Scientist: The target is a CBS domain protein from Pseudonocardia, or possibly one domain of it.

Its sequence is: MTTGPQRLAAPPESRDGDPPVSRMMTRRIIGLTPDAPASAALTLMASAGVHHLPVFYGNRCRAVLREADVIQHLAASPTSPVDRAATRVGRLIRPLTSVDMSARRSDAARCMNAAGTDAVLVIGHHGPAGIVTAADLVRSLADERAHPESAPS

The starting 64-residue minibinder is: MILTLEEVEAFFEKNPEVKEFILAMLEDQGEEAELIHLNDKGKVYRVIARRLPDGRIVFSVERL

Predicted complex (target, then binder):
């Protein structure tokens, strides 16, 4: 079990339990405005290794762009590839999936599973605080096994 | 390309919502927040806000 010090003000839980999302979230957020070109967003997703980007209206995060939706749009006929490439992010958004700072690893996993997504935004008191991906959840579980309770087996 | 102080000020004048957003992130994250911003022209910026020990906030912006 990995029980490092809390980095944020998330409540502590059992040392063998269900760590808060604040311990595994990436605090860097890659965000878009609705006016961003969808093709540029796809390039950014590929270079960053992510499949979902939050979309912001002013200082609020209200929506998400999914890589699969951009790819599907670019593959669709009956419009020309040039016209499809000019599409703005705002045309392809979906509702935002998020959890709050008090959420645990298991809560994030349930949210992802229920929403059919591989990422959730972590919302703090003043706005977005970070992002947790399915890969982050897998890494957290793997680290837990790599650092078992300190007893020699 | 890292923007000079004058260029950062101009960037936030043109994009006040980006400044408001990273400040909100900083409030929740404490000492540092980082935002990658893709604008309407397809330009990508790396925006960082840091809270100094005396409480002042400093910004850096890099165009990628």

Where does it sit?

Colleague: Its first strand pairs with the target's strand at I29 to G31, beside a nonpolar patch around target A40. Its second helix lies across target F56 and the loop from G124 to P128. The structures are computed, and every effect described rests on a prediction model's score for the interface, not on measurement.

Scientist: Binder L35 rests against target I29. What does L35I do?

Colleague: The mutant is about level by the score, so leucine stays. Isoleucine only grazes I29, a loss that seems tolerable.

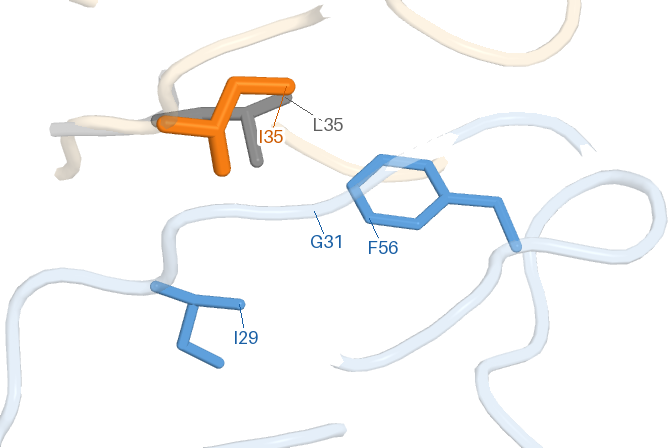
L35I near target I29 and F56, with the old side chain gray, the new one orange and target residues blue. The close-ups each come from a single predicted structure, whose polar contacts are dashed; the discussion ignores those that don't recur across predictions.

Scientist: Binder L38 pairs its backbone with target G31 and nestles among L32, A36, A40, A41 and L44. What about L38K?

Colleague: It comes out far behind in the prediction, with no reliable placement on the target. Burying a charge in that nonpolar patch is probably costly.

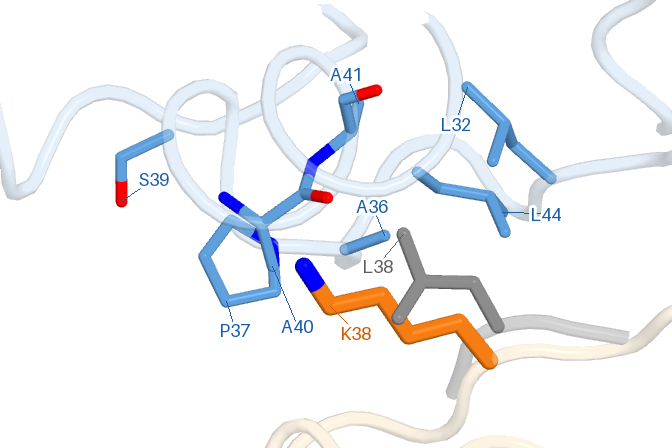
L38K overlaid on the earlier pose, among target L32, A36, A40, A41 and L44.

Scientist: And L38R with I36V? Binder I36 touches target R28, I30 and L44, and pairs with I29 and G31.

Colleague: That mutant is far inferior by the score, and its position is uncertain. I suspect the charge again, though the valine's effect cannot be separated.

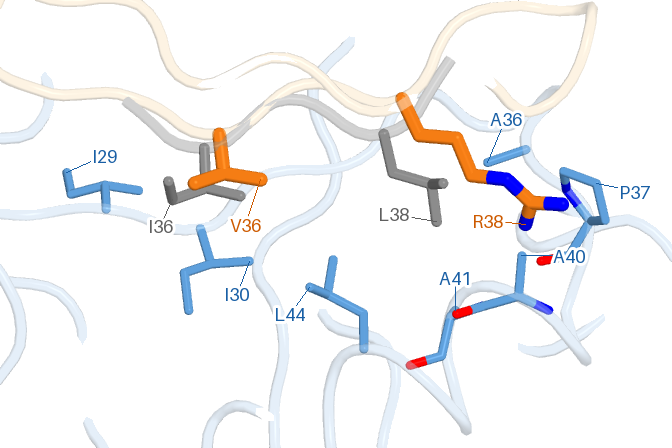
L38R and I36V overlaid on the earlier pose, near target I30, A40 and L44.

Scientist: Suppose L38H comes with D28Y. Binder D28 lies against target G124 to H126, hydrogen-bonding to H125, H126 and G127.

Colleague: The pair falls far behind in the prediction, without a trustworthy pose. Histidine may be too polar for the patch, tyrosine too bulky for the loop, or both.

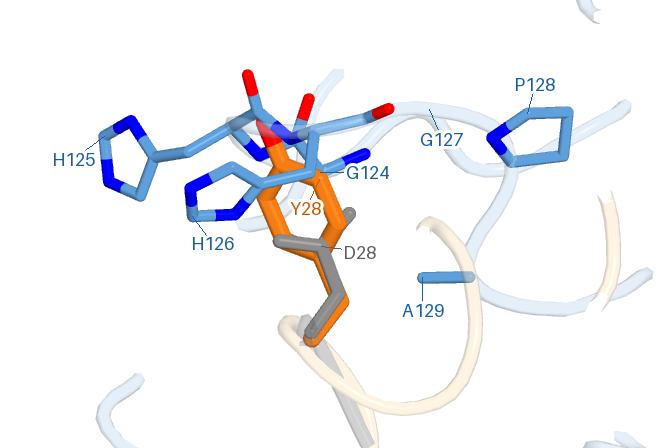
D28Y overlaid on the earlier pose, beside target G124 to A129.

Scientist: What of H37M with D40P? Binder H37 skims target G31 and T33, while D40 touches target D35 and bonds through its backbone to R88.

Colleague: This comes out ahead and becomes the parent sequence, the design that further swaps build on. P40 keeps both contacts and M37 skims G31. Binder V44 gains target L44, while binder I36 loses R28. Proline may stiffen the loop and remove repulsion with D35, but either swap could be responsible.

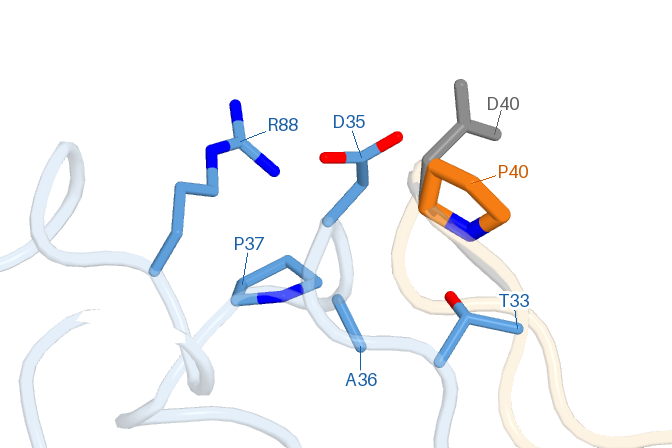
D40P beside target D35 and R88.

Scientist: How does L35A with L38Q fare, changing the leucines on target I29 and the nonpolar patch?

Colleague: By the score it is far inferior, and no dependable pose emerges. Glutamine is neutral, so polarity alone might upset the patch, although the alanine could also account for the loss.

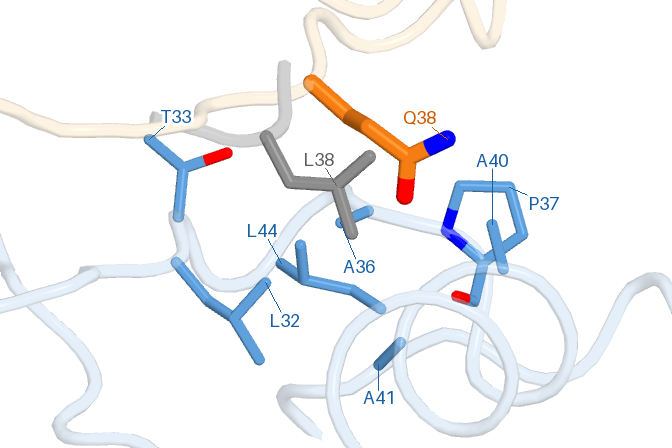
L38Q among target L32, A36, A40 and A41.

Scientist: Binder D28 still bonds to the backbone of target H125 and H126. What happens with D28E?

Colleague: It comes out far ahead and joins the parent sequence. Glutamate keeps those backbone bonds and now lies against target G127, P128 and A129. Binder F21, M25 and Q29 also gain contacts. The extra methylene probably lets the acid reach the loop while the helix settles more comfortably.

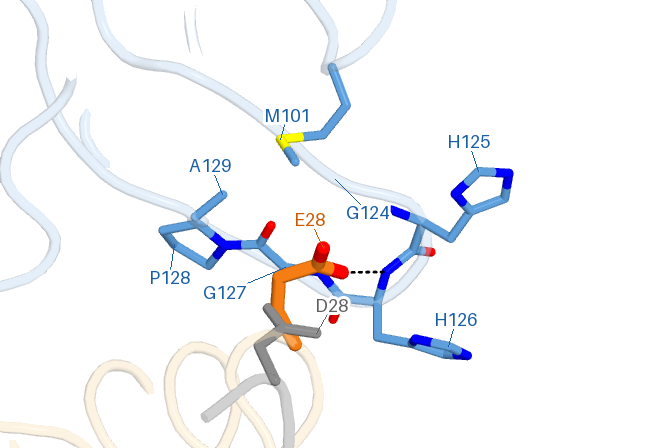
D28E against the target stretch from G124 to A129.

Scientist: And I36M, where the binder's isoleucine now touches target R28 and I30?

Colleague: That is inferior by the score. Methionine keeps the same partners and strand pairing, though binder Q29 loses a bond to the target P128 backbone. The local contacts don't explain it; perhaps a beta-branched residue steadies the strand better.

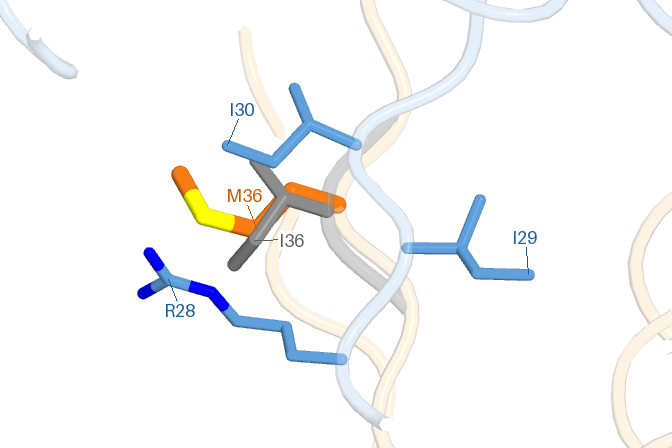
I36M beside target R28, I29 and I30.

Scientist: Binder A24 only brushes target H126 to P128. What does A24M change?

Colleague: The prediction is about even, so alanine stays. Methionine brushes those residues and target N59, apparently finding nowhere to bury its extra bulk.

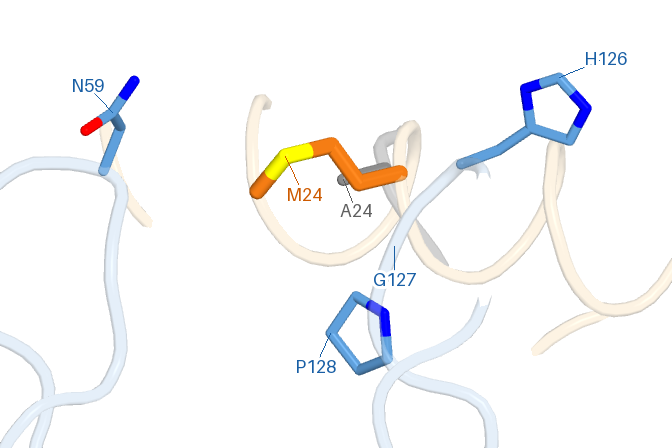
A24M near target N59 and H126 to P128.

Scientist: Consider F21N with E28V. Binder F21 contacts target I29, F56, N59, R60, C61 and P128, and E28 holds the H125 loop.

Colleague: Together they land far behind in the prediction. N21 retains only F56, and V28 touches target M101, G124 and A129 without the loop hydrogen bonds. Lost nonpolar surface and lost bonding may both contribute.

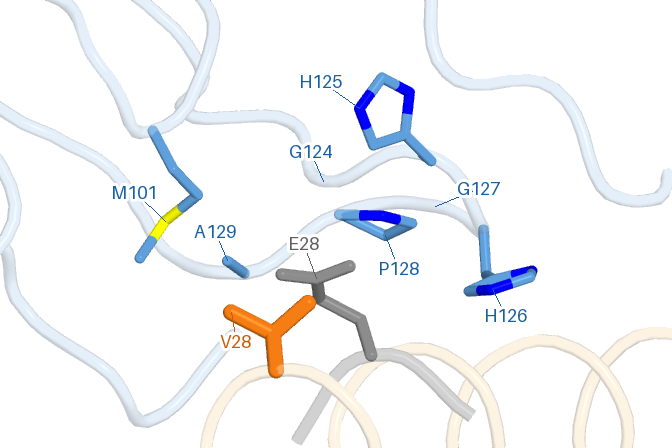
E28V near target M101 and G124 to A129.

Scientist: Binder E17, in the loop before the second helix, leans on target G58. What about E17G?

Colleague: It is superior by the score and enters the parent sequence. Glycine hardly meets G58 or N59, but binder E20 gains a hydrogen bond to target N59 as binder F21 loses touch with it. Removing the side chain may give the loop room or flexibility to adjust.

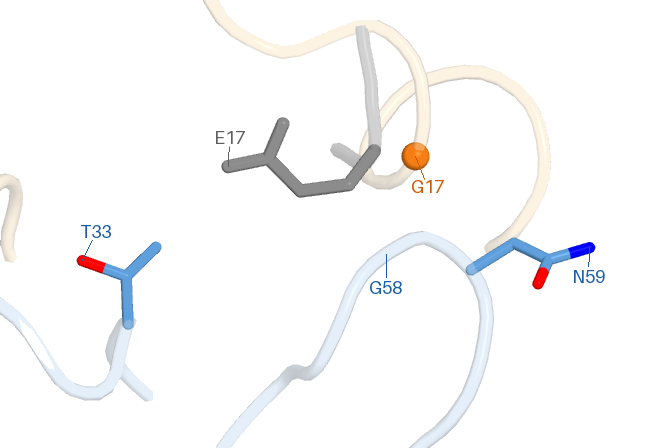
E17G beside target G58 and N59.

Scientist: Then G17H, at that lightly touching position?

Colleague: The mutant comes out far behind. Histidine restores contact with target G58, while the salt bridge from binder E34 to target R28 disappears. Bulk here may shift the binder.

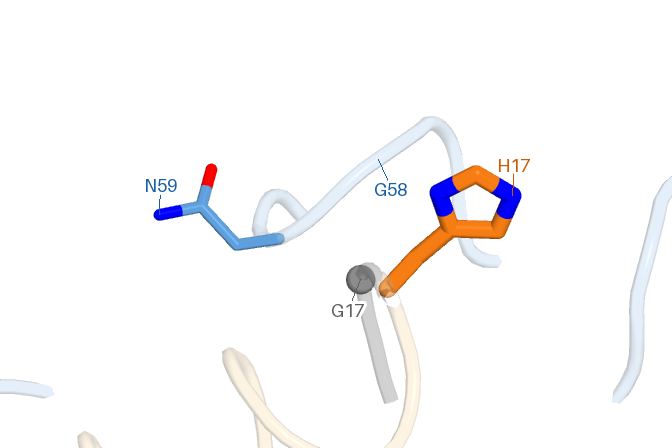
G17H next to target G58 and N59.

Scientist: What if G17M accompanies E27Q? Binder E27 rests on target H126.

Colleague: The score rates it inferior. Q27 keeps H126, M17 meets target G58, and the same salt bridge goes. That fits a preference for glycine at 17, though this mutant doesn't isolate it.

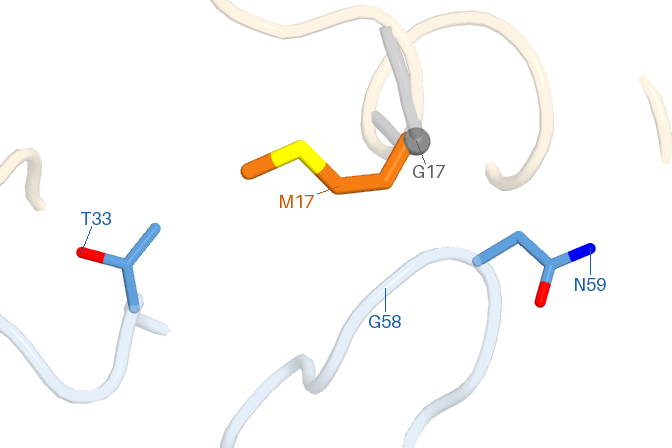
G17M near target T33, G58 and N59.

Scientist: Binder L35 now touches both target I29 and F56. How does L35A do alone?

Colleague: It comes out far behind in the prediction. Alanine scarcely reaches I29 and loses F56, and binder E20 loses its bond to target N59. Since isoleucine is tolerated in the starting design, the position seems to need nonpolar bulk more than one exact shape.

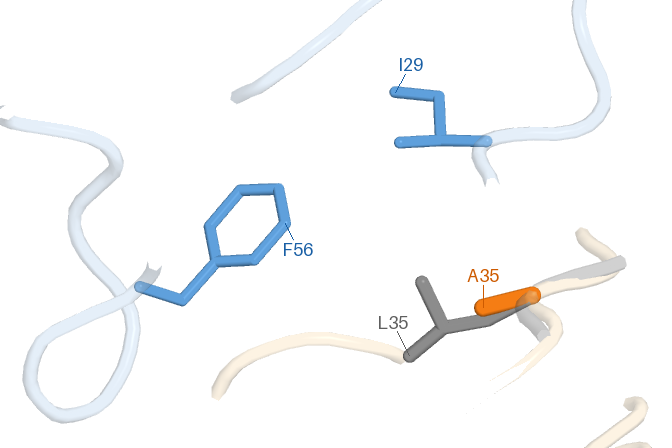
L35A facing target I29 and F56.

Scientist: And E20Q with E28T? Binder E20 bonds to target N59, and E28 to the backbone of target H125 and H126.

Colleague: This one is inferior by the score. Q20 touches N59 without the bond, and T28 bonds to the target G127 backbone instead. Threonine is probably too short to stand in for glutamate, but either swap may matter.

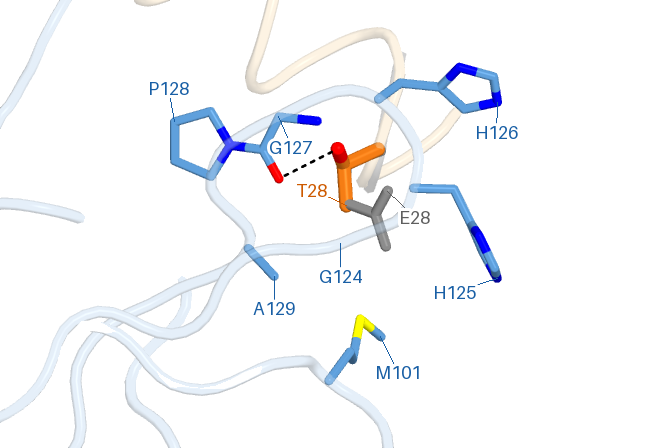
E28T alongside target G124 to A129.

Scientist: What about K14E with F21I? Binder K14, in the first helix, has no lasting target contact, and F21 touches target I29, F56, C61 and P128.

Colleague: The pair comes out ahead, and both enter the parent sequence. I21 sits on target F56 and N59, and binder M37 gains G31 and L32, although binder E20 loses its hydrogen bond. The smaller side chain may let the strand seat better. E14 makes no steady contact, but its reversed charge could contribute.

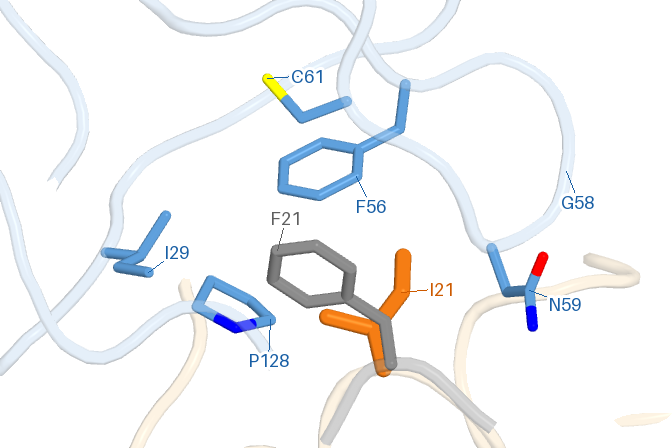
F21I near target I29, F56, N59 and P128.

Scientist: From that seat on target F56 and N59, what does I21M do?

Colleague: It falls behind in the prediction. Methionine adds target R60 and P128, yet binder M37 loses G31 and L32. Extra contact at the helix may come at the strand's expense.

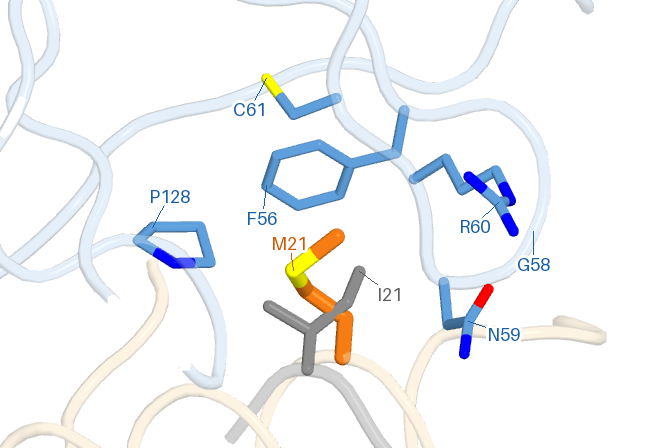
I21M among target F56, N59, R60 and P128.

Scientist: And E27Y with L35G, where binder E27 touches target H126 and L35 touches target I29?

Colleague: By the score, that mutant is far inferior. Tyrosine keeps H126, but glycine hardly reaches I29, and binder E34 loses its backbone pairing there. Given L35A, glycine is the likelier cause, as it removes bulk and tends to loosen strands.

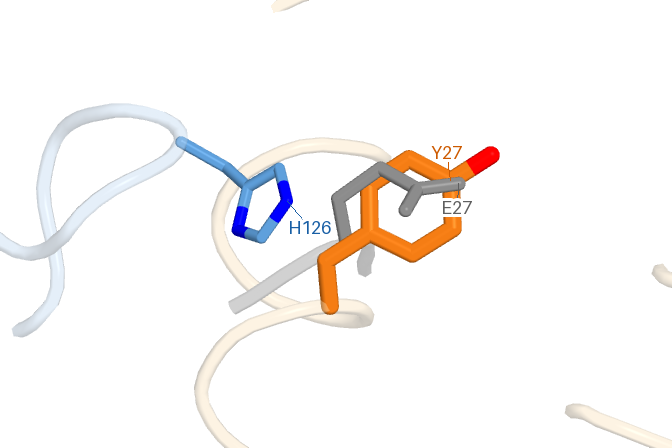
E27Y against target H126.

Scientist: Which design is best overall?

Colleague: The one carrying K14E, E17G, F21I, D28E, H37M and D40P. It comes out far ahead of the start, with a confidently predicted interface.

Its sequence is: MILTLEEVEAFFEENPGVKEIILAMLEEQGEEAELIMLNPKGKVYRVIARRLPDGRIVFSVERL

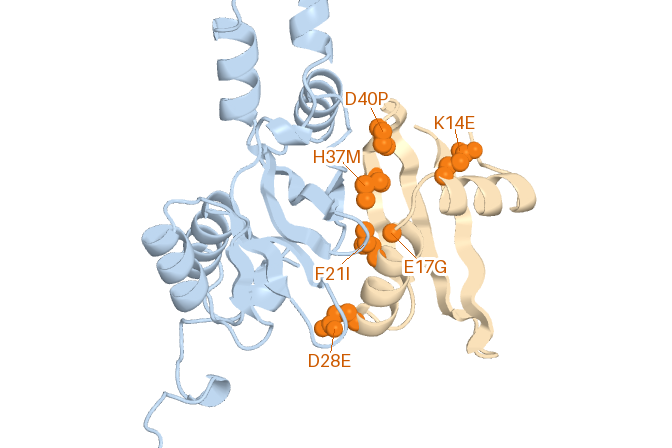
The final complex, with the target pale blue, the binder pale orange and side chains that differ from the start as orange spheres.

Scientist: So what does this target want from a binder?

Colleague: The predictions favor a strand that pairs with target I29 and G31 and carries nonpolar side chains: leucine or isoleucine at binder 35, isoleucine over methionine at 36, and leucine at 38 in the patch around target A40. On the binder's helix, they favor glutamate at 28, bonding to the backbone of target H125 and H126, and a nonpolar residue at 21 on target F56, with isoleucine ahead of methionine. Glycine is preferred at binder 17, while E14, M37 and P40 have support only from paired swaps.

They disfavor tiny side chains at binder 35 and bulky ones at 17. Polar or charged residues at 38, and valine or threonine at 28, also look best avoided, though of those only lysine at 38 appears as a single swap.